# Substitutions in a minibinder against a *Streptomyces* C40 family peptidase

Target sequence: TELGKKKTEVQSKLGAAQKLLNTLTAEEKAQLAEEEERATRASEREVLKATSTDTGSSAPVGSGSGRAGAAFAAAQSKIGTPYVYGATGPSSFDCSGLTSWAYSQAGVGIPRTSEAQTGAGTRISSMGDLQVGDLVFFFNDLHHVGLYAGNGQVLHAPRTGTVVRYESMSTIGGPFMFGVRV

Starting binder: SSEEEEEEEDSFTREEIKEYGSSADDMLSIVRRLMRRLRNNPERQRQLRASKRGLRHVKRILRNA

Structure prediction before any mutation:
């Protein structure tokens, strides 16, 4: 019927897109490993620079609250952990599962869903006011959230087929909406 | 359910429209990101553009459902 054709067409197009993205996600993972190898030398120098020239605080990121720093550190310990829809850790996460788990490790309860997490603290409208560990929300429907990692980066669990990782906020694929200081 | 009567009566439930639309939006985001990362790979660019068109077509179908 006309109805069956529309539904089949939607499912077919989504399936084809998913298949391509699964393939390219695997290729991206391999490329990311190579980029991490090359960026390890630059990253190690940047870490050494932060350790040797940074006298404790990451001045470019400003001072965060202690709980935001602790939550960020907890999320960092999970880099490489798989994304699984609905998961809350510690062995797999979805986007708001990672943030809720991270803050729970810092002793702070925040709501489970990304939409509800928008009310977990003080709203931050400007990217320049973000501090490490702040929640950062993306897309008009607020369906994605991560932890601000400084320098325009986010630490997050992106989607199925990926792992907890750093990513530039400019490459998320949807608009930054605002941050929340827990 | 009563939501079907509001969805053009063509069998897309309210939950299906939400789920498929969200999936399409998520995939579009990934497609755009990959197009930037793979801009030196013309074959992948063609694949990603085709996927982008297909996902936009899905959104058009859901909007009209």
């Amino acid at each position: 019927t006309e109805l069956g054709k529309k539904k089949t067409e939607v499912q077919s197009k989504l399936g084809a897109a998913q298949k391509l993205l699964n393939t390219l996600t695997a290729e991206e993972k391999a490329q990311l490993a190579e980029e991490e190898e090359r960026a390890t030398r630059a990253s190690e120098r940047e870490v050494l620079k932060a350790t040797s020239t940074d006298t404790g605080s990451s001045a470019p990121v400003g001072s965060g609250s202690g709980r935001a720093g602790a939550a960020f550190a907890a999320a960092q310990s999970k880099i490489g952990t798989p994304y699984v829809y609905g998961a809350t850790g510690p062995s797999s996460f979805d986007c708001s599962g990672l943030t809720s788990w991270a803050y729970s490790q810092a002793g702070v309860g925040i709501p489970r869903t990304s939409e509800a997490q928008t009310g977990a603290g003080t709203r931050i409208s400007s990217m320049g006011d973000l501090q490490v560990g702040d929640l950062v929300f993306f897309f008009n429907d607020l369906h994605h959230v991560g932890l601000y990692a400084g320098n325009g980066q986010v630490l997050h669990a992106p989607r199925t087929g990926t792992v907890v990782r750093y990513e530039s906020m400019s490459t998320i694929g949807g608009p930054f909406m605002f941050g929340v200081r827990v | 359910s009563s939501e079907e009567e509001e969805e053009e009566e063509d069998s897309f439930t309210r939950e299906e429209i939400k789920e498929y639309g969200s999936s399409a939006d998520d995939m579009l985001s990934i497609v755009r990101r990959l197009m930037r990362r793979l801009r030196n790979n013309p074959e992948r660019q063609r694949q990603l553009r085709a996927s982008k068109r297909g996902l936009r077509h899905v959104k058009r179908i859901l909007r009209n459902a």

The site lies mainly on the peptidase's N-terminal helical segment. Target V10, L14, A17, L20, L21 and L24 form a nonpolar strip, bordered by charged residues such as K7, E9, K13 and E28. The 65-residue binder lays two helices along this strip and also reaches target H143. All structures and binding outcomes here are computed, not measured. Each mutant is made from, and compared with, the best design so far, called the incumbent.

## The middle of helix 1

The first mutant, D26W, replaces an aspartate that hydrogen-bonds to target H143. It scores level with the start, which remains the incumbent. The tryptophan lies against target P158, R159 and E167, while salt bridges to target E28 disappear, so gains and losses may cancel.

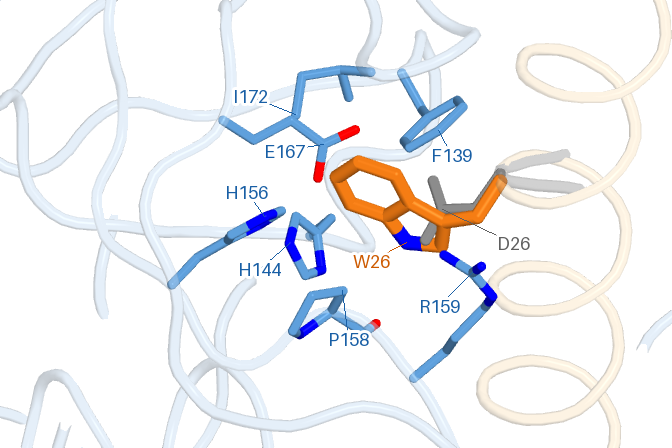
D26W near target P158, R159 and E167, with the old side chain gray, the new one orange and target residues blue. Throughout, dashed lines are the polar contacts of just the one model drawn; the text goes by what most predictions agree on, which may be fewer bonds.

L34R puts a charge in place of a leucine resting on target L24. The substitution is predicted to be harmless, but with no gain it is not kept. The binder repositions, and R34 hydrogen-bonds to the backbone of target L21 and pairs with target E28. It takes over that partner from binder R33 and R37, perhaps leaving little net change.

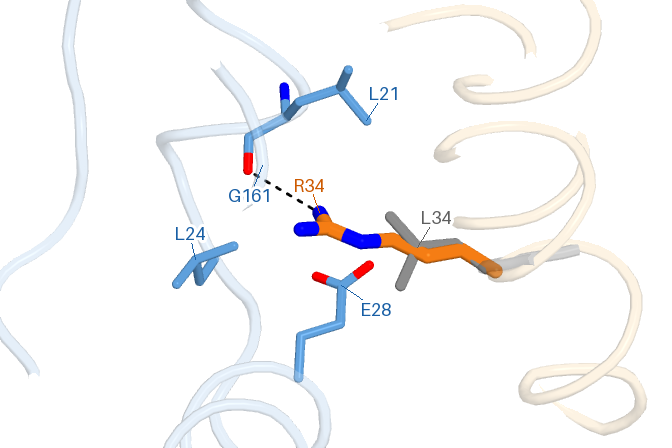
L34R with target L21, L24 and E28.

## Along the target's N-terminal helix

E16N/L48K alters a glutamate paired with target K7 and a leucine touching target L24. Computed binding goes down sharply, and the model cannot place the binder reliably. Either the lost salt bridge or a charge beside the nonpolar strip could be responsible.

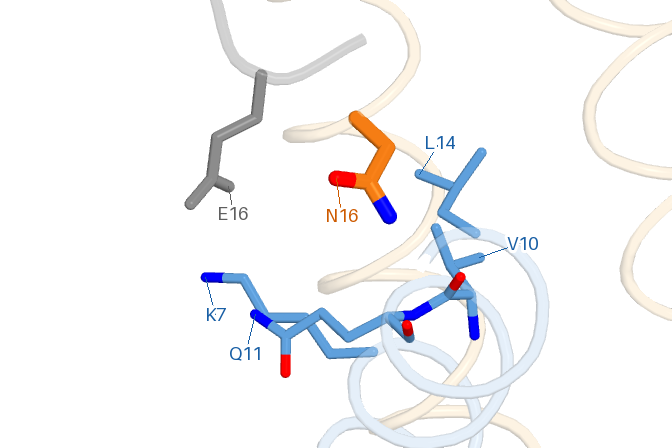
E16N overlaid on the incumbent's pose, near target K7, V10, Q11 and L14.

In S22R/H57R, the serine has no lasting target contact, while the histidine hydrogen-bonds to target E9 and lies against K13. This mutant scores above the start and becomes the incumbent. R57 forms a salt bridge with target E9 and keeps the K13 contact, whereas R22 only grazes target R159. Binder R33 and L34 also reach target L32. The new charge pair is a plausible cause, but neither substitution is tested alone.

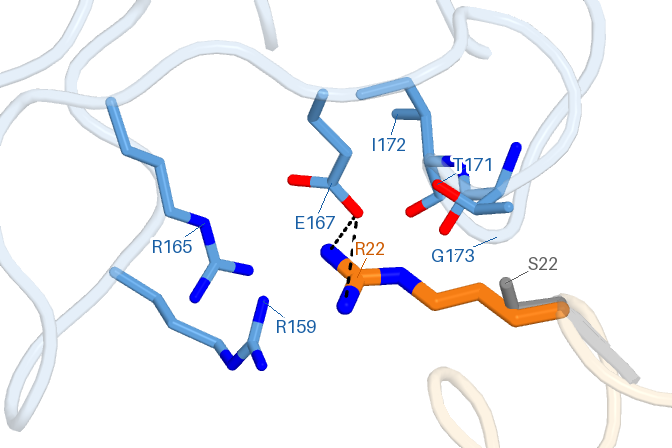
S22R near target R159, R165 and E167.

L55Q changes the helix 2 leucine that sits against target A17. It is predicted to be severely harmful, leaving no dependable binding arrangement. A small alanine leaves room for a close-fitting nonpolar partner, and a polar amide is probably costly to bury there.

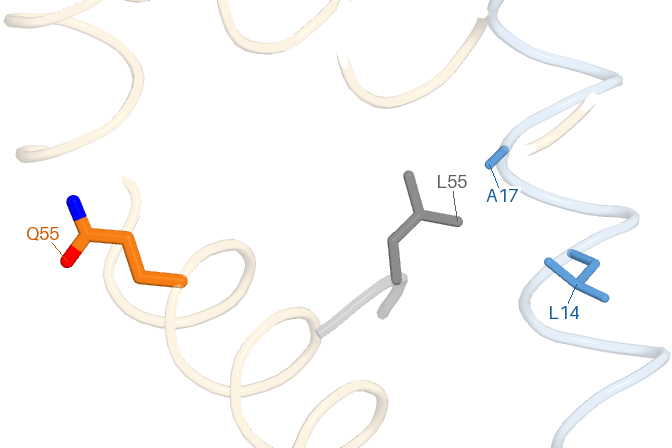
L55Q overlaid on the incumbent's pose, beside target L14 and A17.

D26H/V58F combines an aspartate that now lacks a stable contact with a valine nestled among target V10, K13 and L14. The mutant scores far below the incumbent, and its placement is uncertain. Since position 26 earlier tolerated tryptophan, crowding by the phenylalanine is the likelier explanation, though it is not isolated.

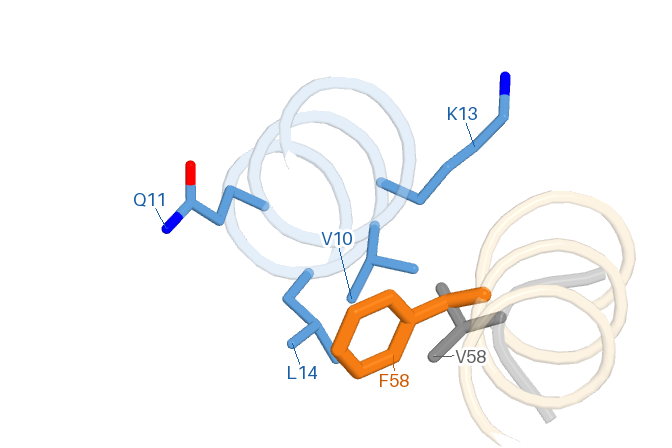
V58F overlaid on the incumbent's pose, among target V10, K13 and L14.

S1Q/L55D changes the terminal serine, which has no regular target partner, and the leucine facing target A17. Computed binding goes down steeply, with no reliable complex. By analogy with L55Q, the likely problem is a carboxylate on a nonpolar surface.

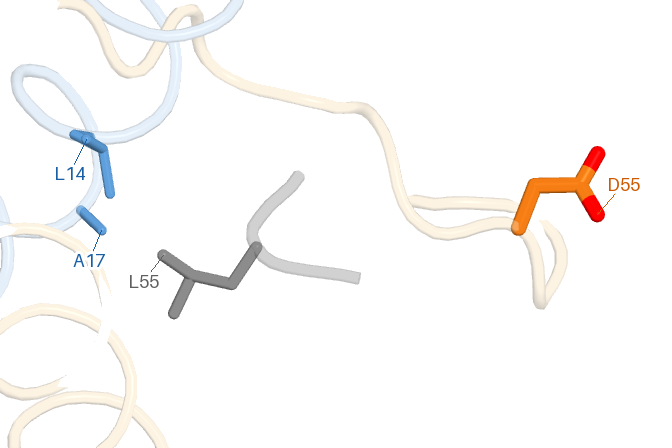
L55D overlaid on the incumbent's pose, beside target L14 and A17.

Y20S/R57G shortens two side chains. The tyrosine covers target V10 and L14 and hydrogen-bonds to Q11, and the arginine pairs with target E9. The combination is predicted to be harmful. The binder moves, S20 only brushes target V10 and L14, and G57 holds no contact. Lost packing, the lost salt bridge and glycine's poor helix propensity could each contribute.

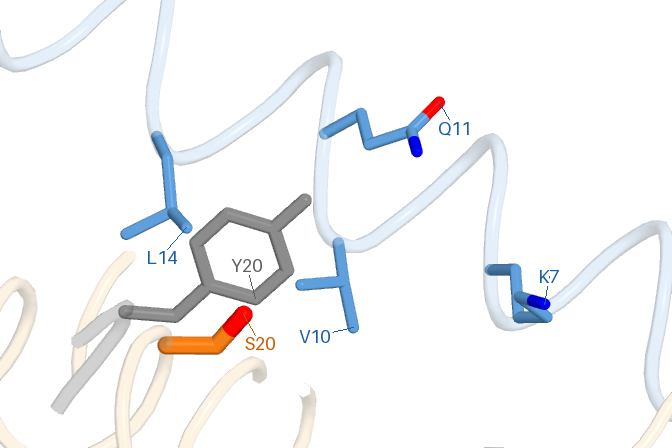
Y20S with target K7, V10, Q11 and L14.

A24L enlarges an alanine in marginal contact with target L14. It scores below the incumbent. The leucine's contact is still marginal, but the binder is displaced, with its F12 leaving target K6 and its M27 leaving target A17. The added bulk seems to disturb the fit without adding useful packing.

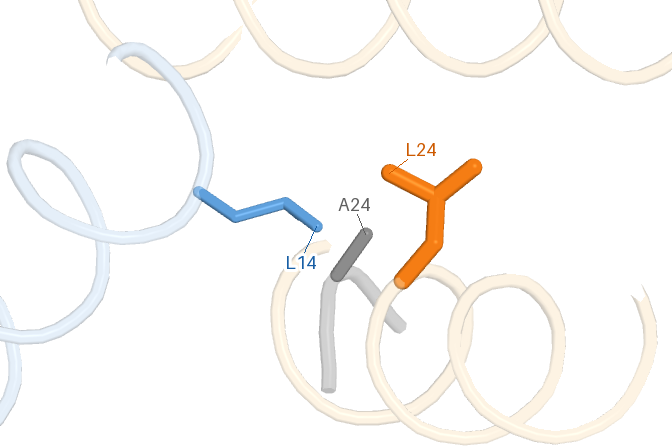
A24L beside target L14.

## Helix 2 and its flanking contacts

R33G/L55V replaces an arginine lying against target L32 and the leucine over target A17. Computed binding goes down by a wide margin. G33 makes no lasting contact, V55 scarcely reaches target A17, and binder M27 loses that alanine too. Valine may be too short, although a glycine within helix 1 could also be costly.

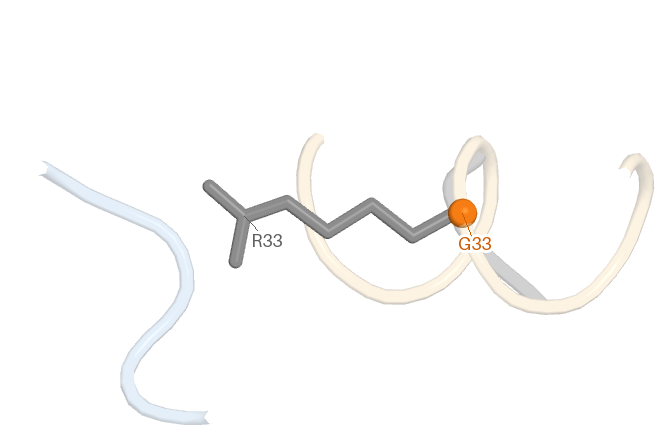
R33G, with no target residue close enough to be drawn.

R44H/L55M again changes the partner of target A17, together with an arginine that hydrogen-bonds to target T23 and pairs with E28. This mutant scores far below the incumbent. The binder settles differently, and neither new side chain stays in contact with the target. Nonpolar character alone may not suffice at position 55, but the loss of R44's polar bonds confounds that reading.

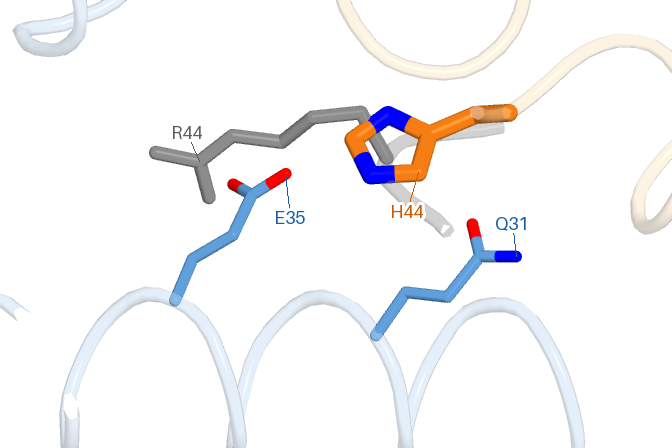
R44H with target Q31 and E35.

S11W/R57I alters a loop serine, which touches target L3 and bonds to K7 through the backbone, and the arginine paired with target E9. It is predicted to be very harmful, and no trustworthy pose emerges. Tryptophan may crowd the loop contact, while isoleucine cannot form a salt bridge.

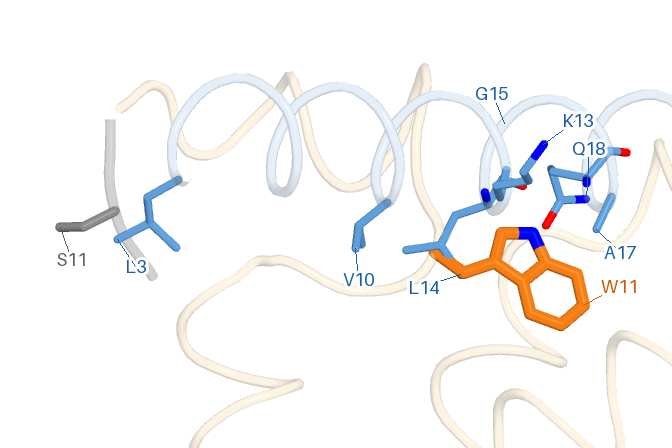
S11W overlaid on the incumbent's pose, with target L3, V10, K13 and L14.

Q47G/R57K removes the glutamine side chain resting on target L20 and exchanges the cation facing target E9. Computed binding goes down greatly, and the binder's position becomes uncertain. Lysine preserves the charge, so suspicion falls on glycine's lost packing and weakened helix, though lysine may also be a poor substitute for arginine's broader guanidinium group.

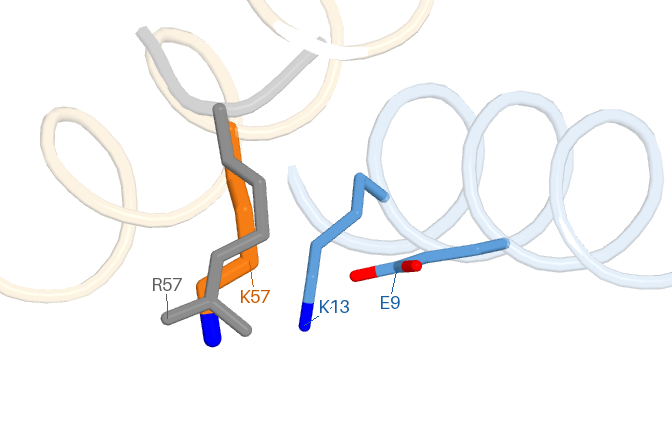
R57K overlaid on the incumbent's pose, with target E9 and K13.

## The binding face of helix 1

I30W enlarges an isoleucine touching target L21 and L32. The mutant scores below the incumbent. Tryptophan touches the same leucines but the binder is repositioned, suggesting that the ring is accommodated at the expense of the overall fit.

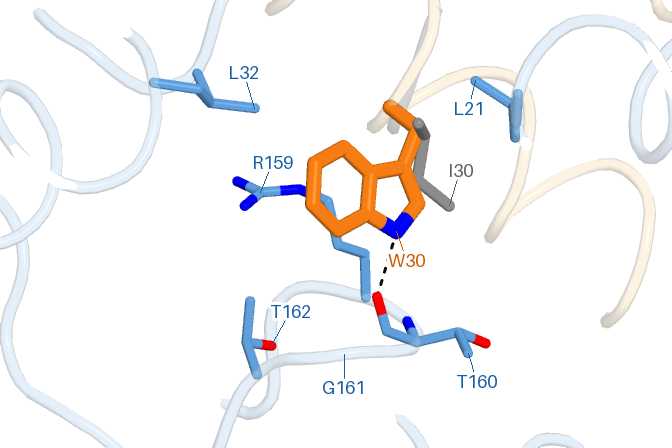
I30W with target L21, L32 and R159.

L34V/R57Q shortens the leucine against target L24 and L32 and neutralizes the arginine paired with target E9. The pair is predicted to be harmful. V34 retains both neighbours, while Q57 keeps target K13 but loses E9. The missing salt bridge is the more evident explanation, although a cost from valine cannot be excluded.

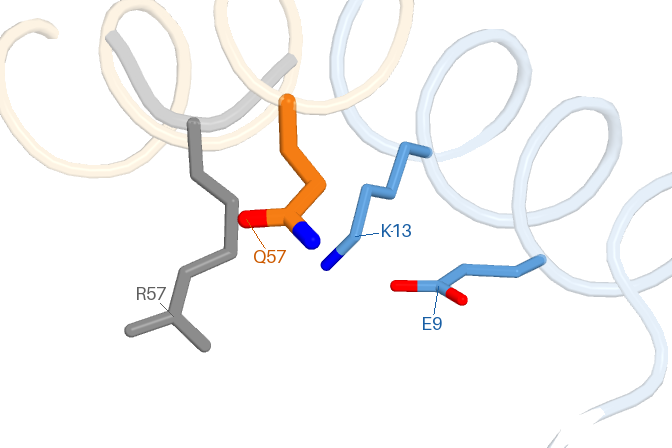
R57Q with target E9 and K13.

R37L replaces an arginine lying against target Q31. Computed binding goes up, and this mutant becomes the incumbent. L37 keeps target Q31 and adds L32 and E35. The leucine probably extends the nonpolar interface, covering target L32 and the aliphatic stems of its polar neighbours.

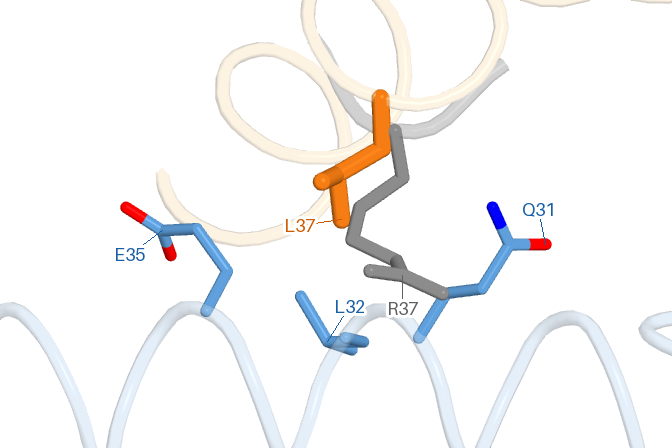
R37L with target Q31, L32 and E35.

K18R/G54S changes two peripheral residues, a lysine grazing target E115 and a glycine grazing target K13. It scores above the incumbent and takes its place. Both contacts remain faint, while binder Y20 gains packing against target Q11 and binder R57 loses some against target E9. These changes do not clearly explain the gain, and replacing a helical glycine may simply steady helix 2.

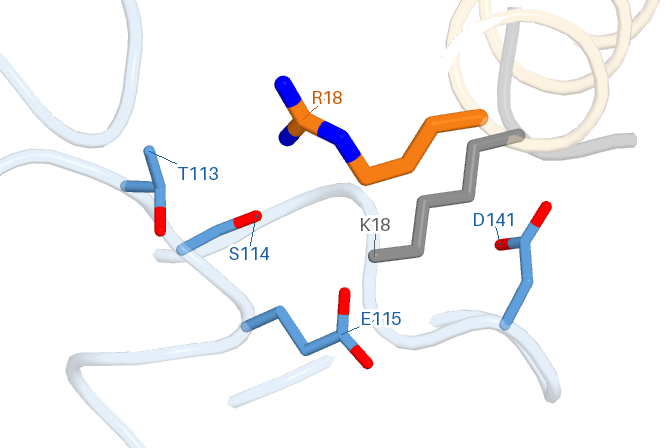
K18R near target S114, E115 and D141.

S23Q/M27R alters a serine at the edge of target L14 and a methionine spanning target L14, A17, Q18 and L21. Computed binding goes down heavily, and the incumbent stands. Q23 now rests on target L14. R27 hydrogen-bonds to target Q18 and the L14 backbone, but loses the packing against L14 and A17. Those bonds probably cannot repay placing a charge in the middle of the nonpolar strip, though Q23 may share the cost.

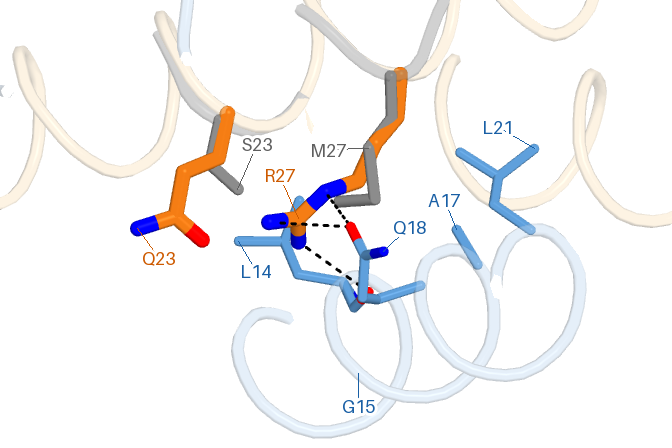
M27R and S23Q with target L14, A17, Q18 and L21.

## What the target asks of a binder

The best design carries K18R/S22R/R37L/G54S/H57R. It scores far above the start, and its interface is predicted with confidence.

Final binder: SSEEEEEEEDSFTREEIREYGRSADDMLSIVRRLMRLLRNNPERQRQLRASKRSLRRVKRILRNA

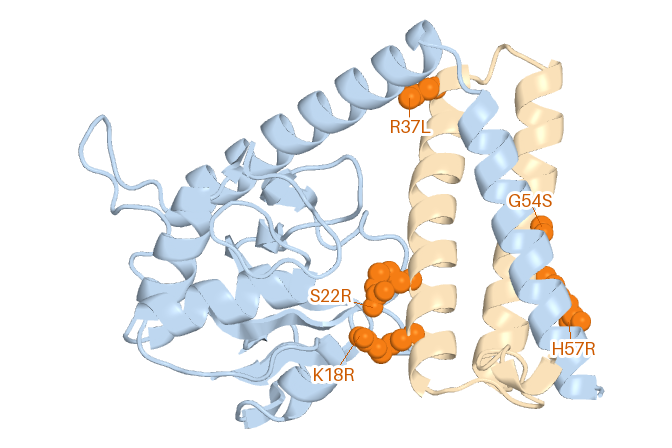
The final complex, with the target pale blue, the binder pale orange and the side chains that differ from the start as orange spheres.

The predictions favor close nonpolar coverage of the target's helical strip. Binder F12, Y20, V58 and I61 surround target V10, M27 spans target L14 to L21, and I30 and L34 meet target L21 and L24. Leucine is favored at position 55, opposite target A17, and at position 37, where it reaches target L32. The evidence for those two leucines includes single substitutions, whereas that for Y20, M27 and V58 comes from paired ones.

At the borders, the predictions favor complementary charges: binder R57 with target E9, E16 with target K7, and R44 with target E28. These assignments also rest on paired substitutions. Positions 26 and 34 are more permissive, accepting tryptophan and arginine respectively without predicted gain.

The predictions argue against polar or charged side chains at position 55 and probably 27, extra bulk at 24, 30 and probably 58, and glycine in place of helical residues that touch the target.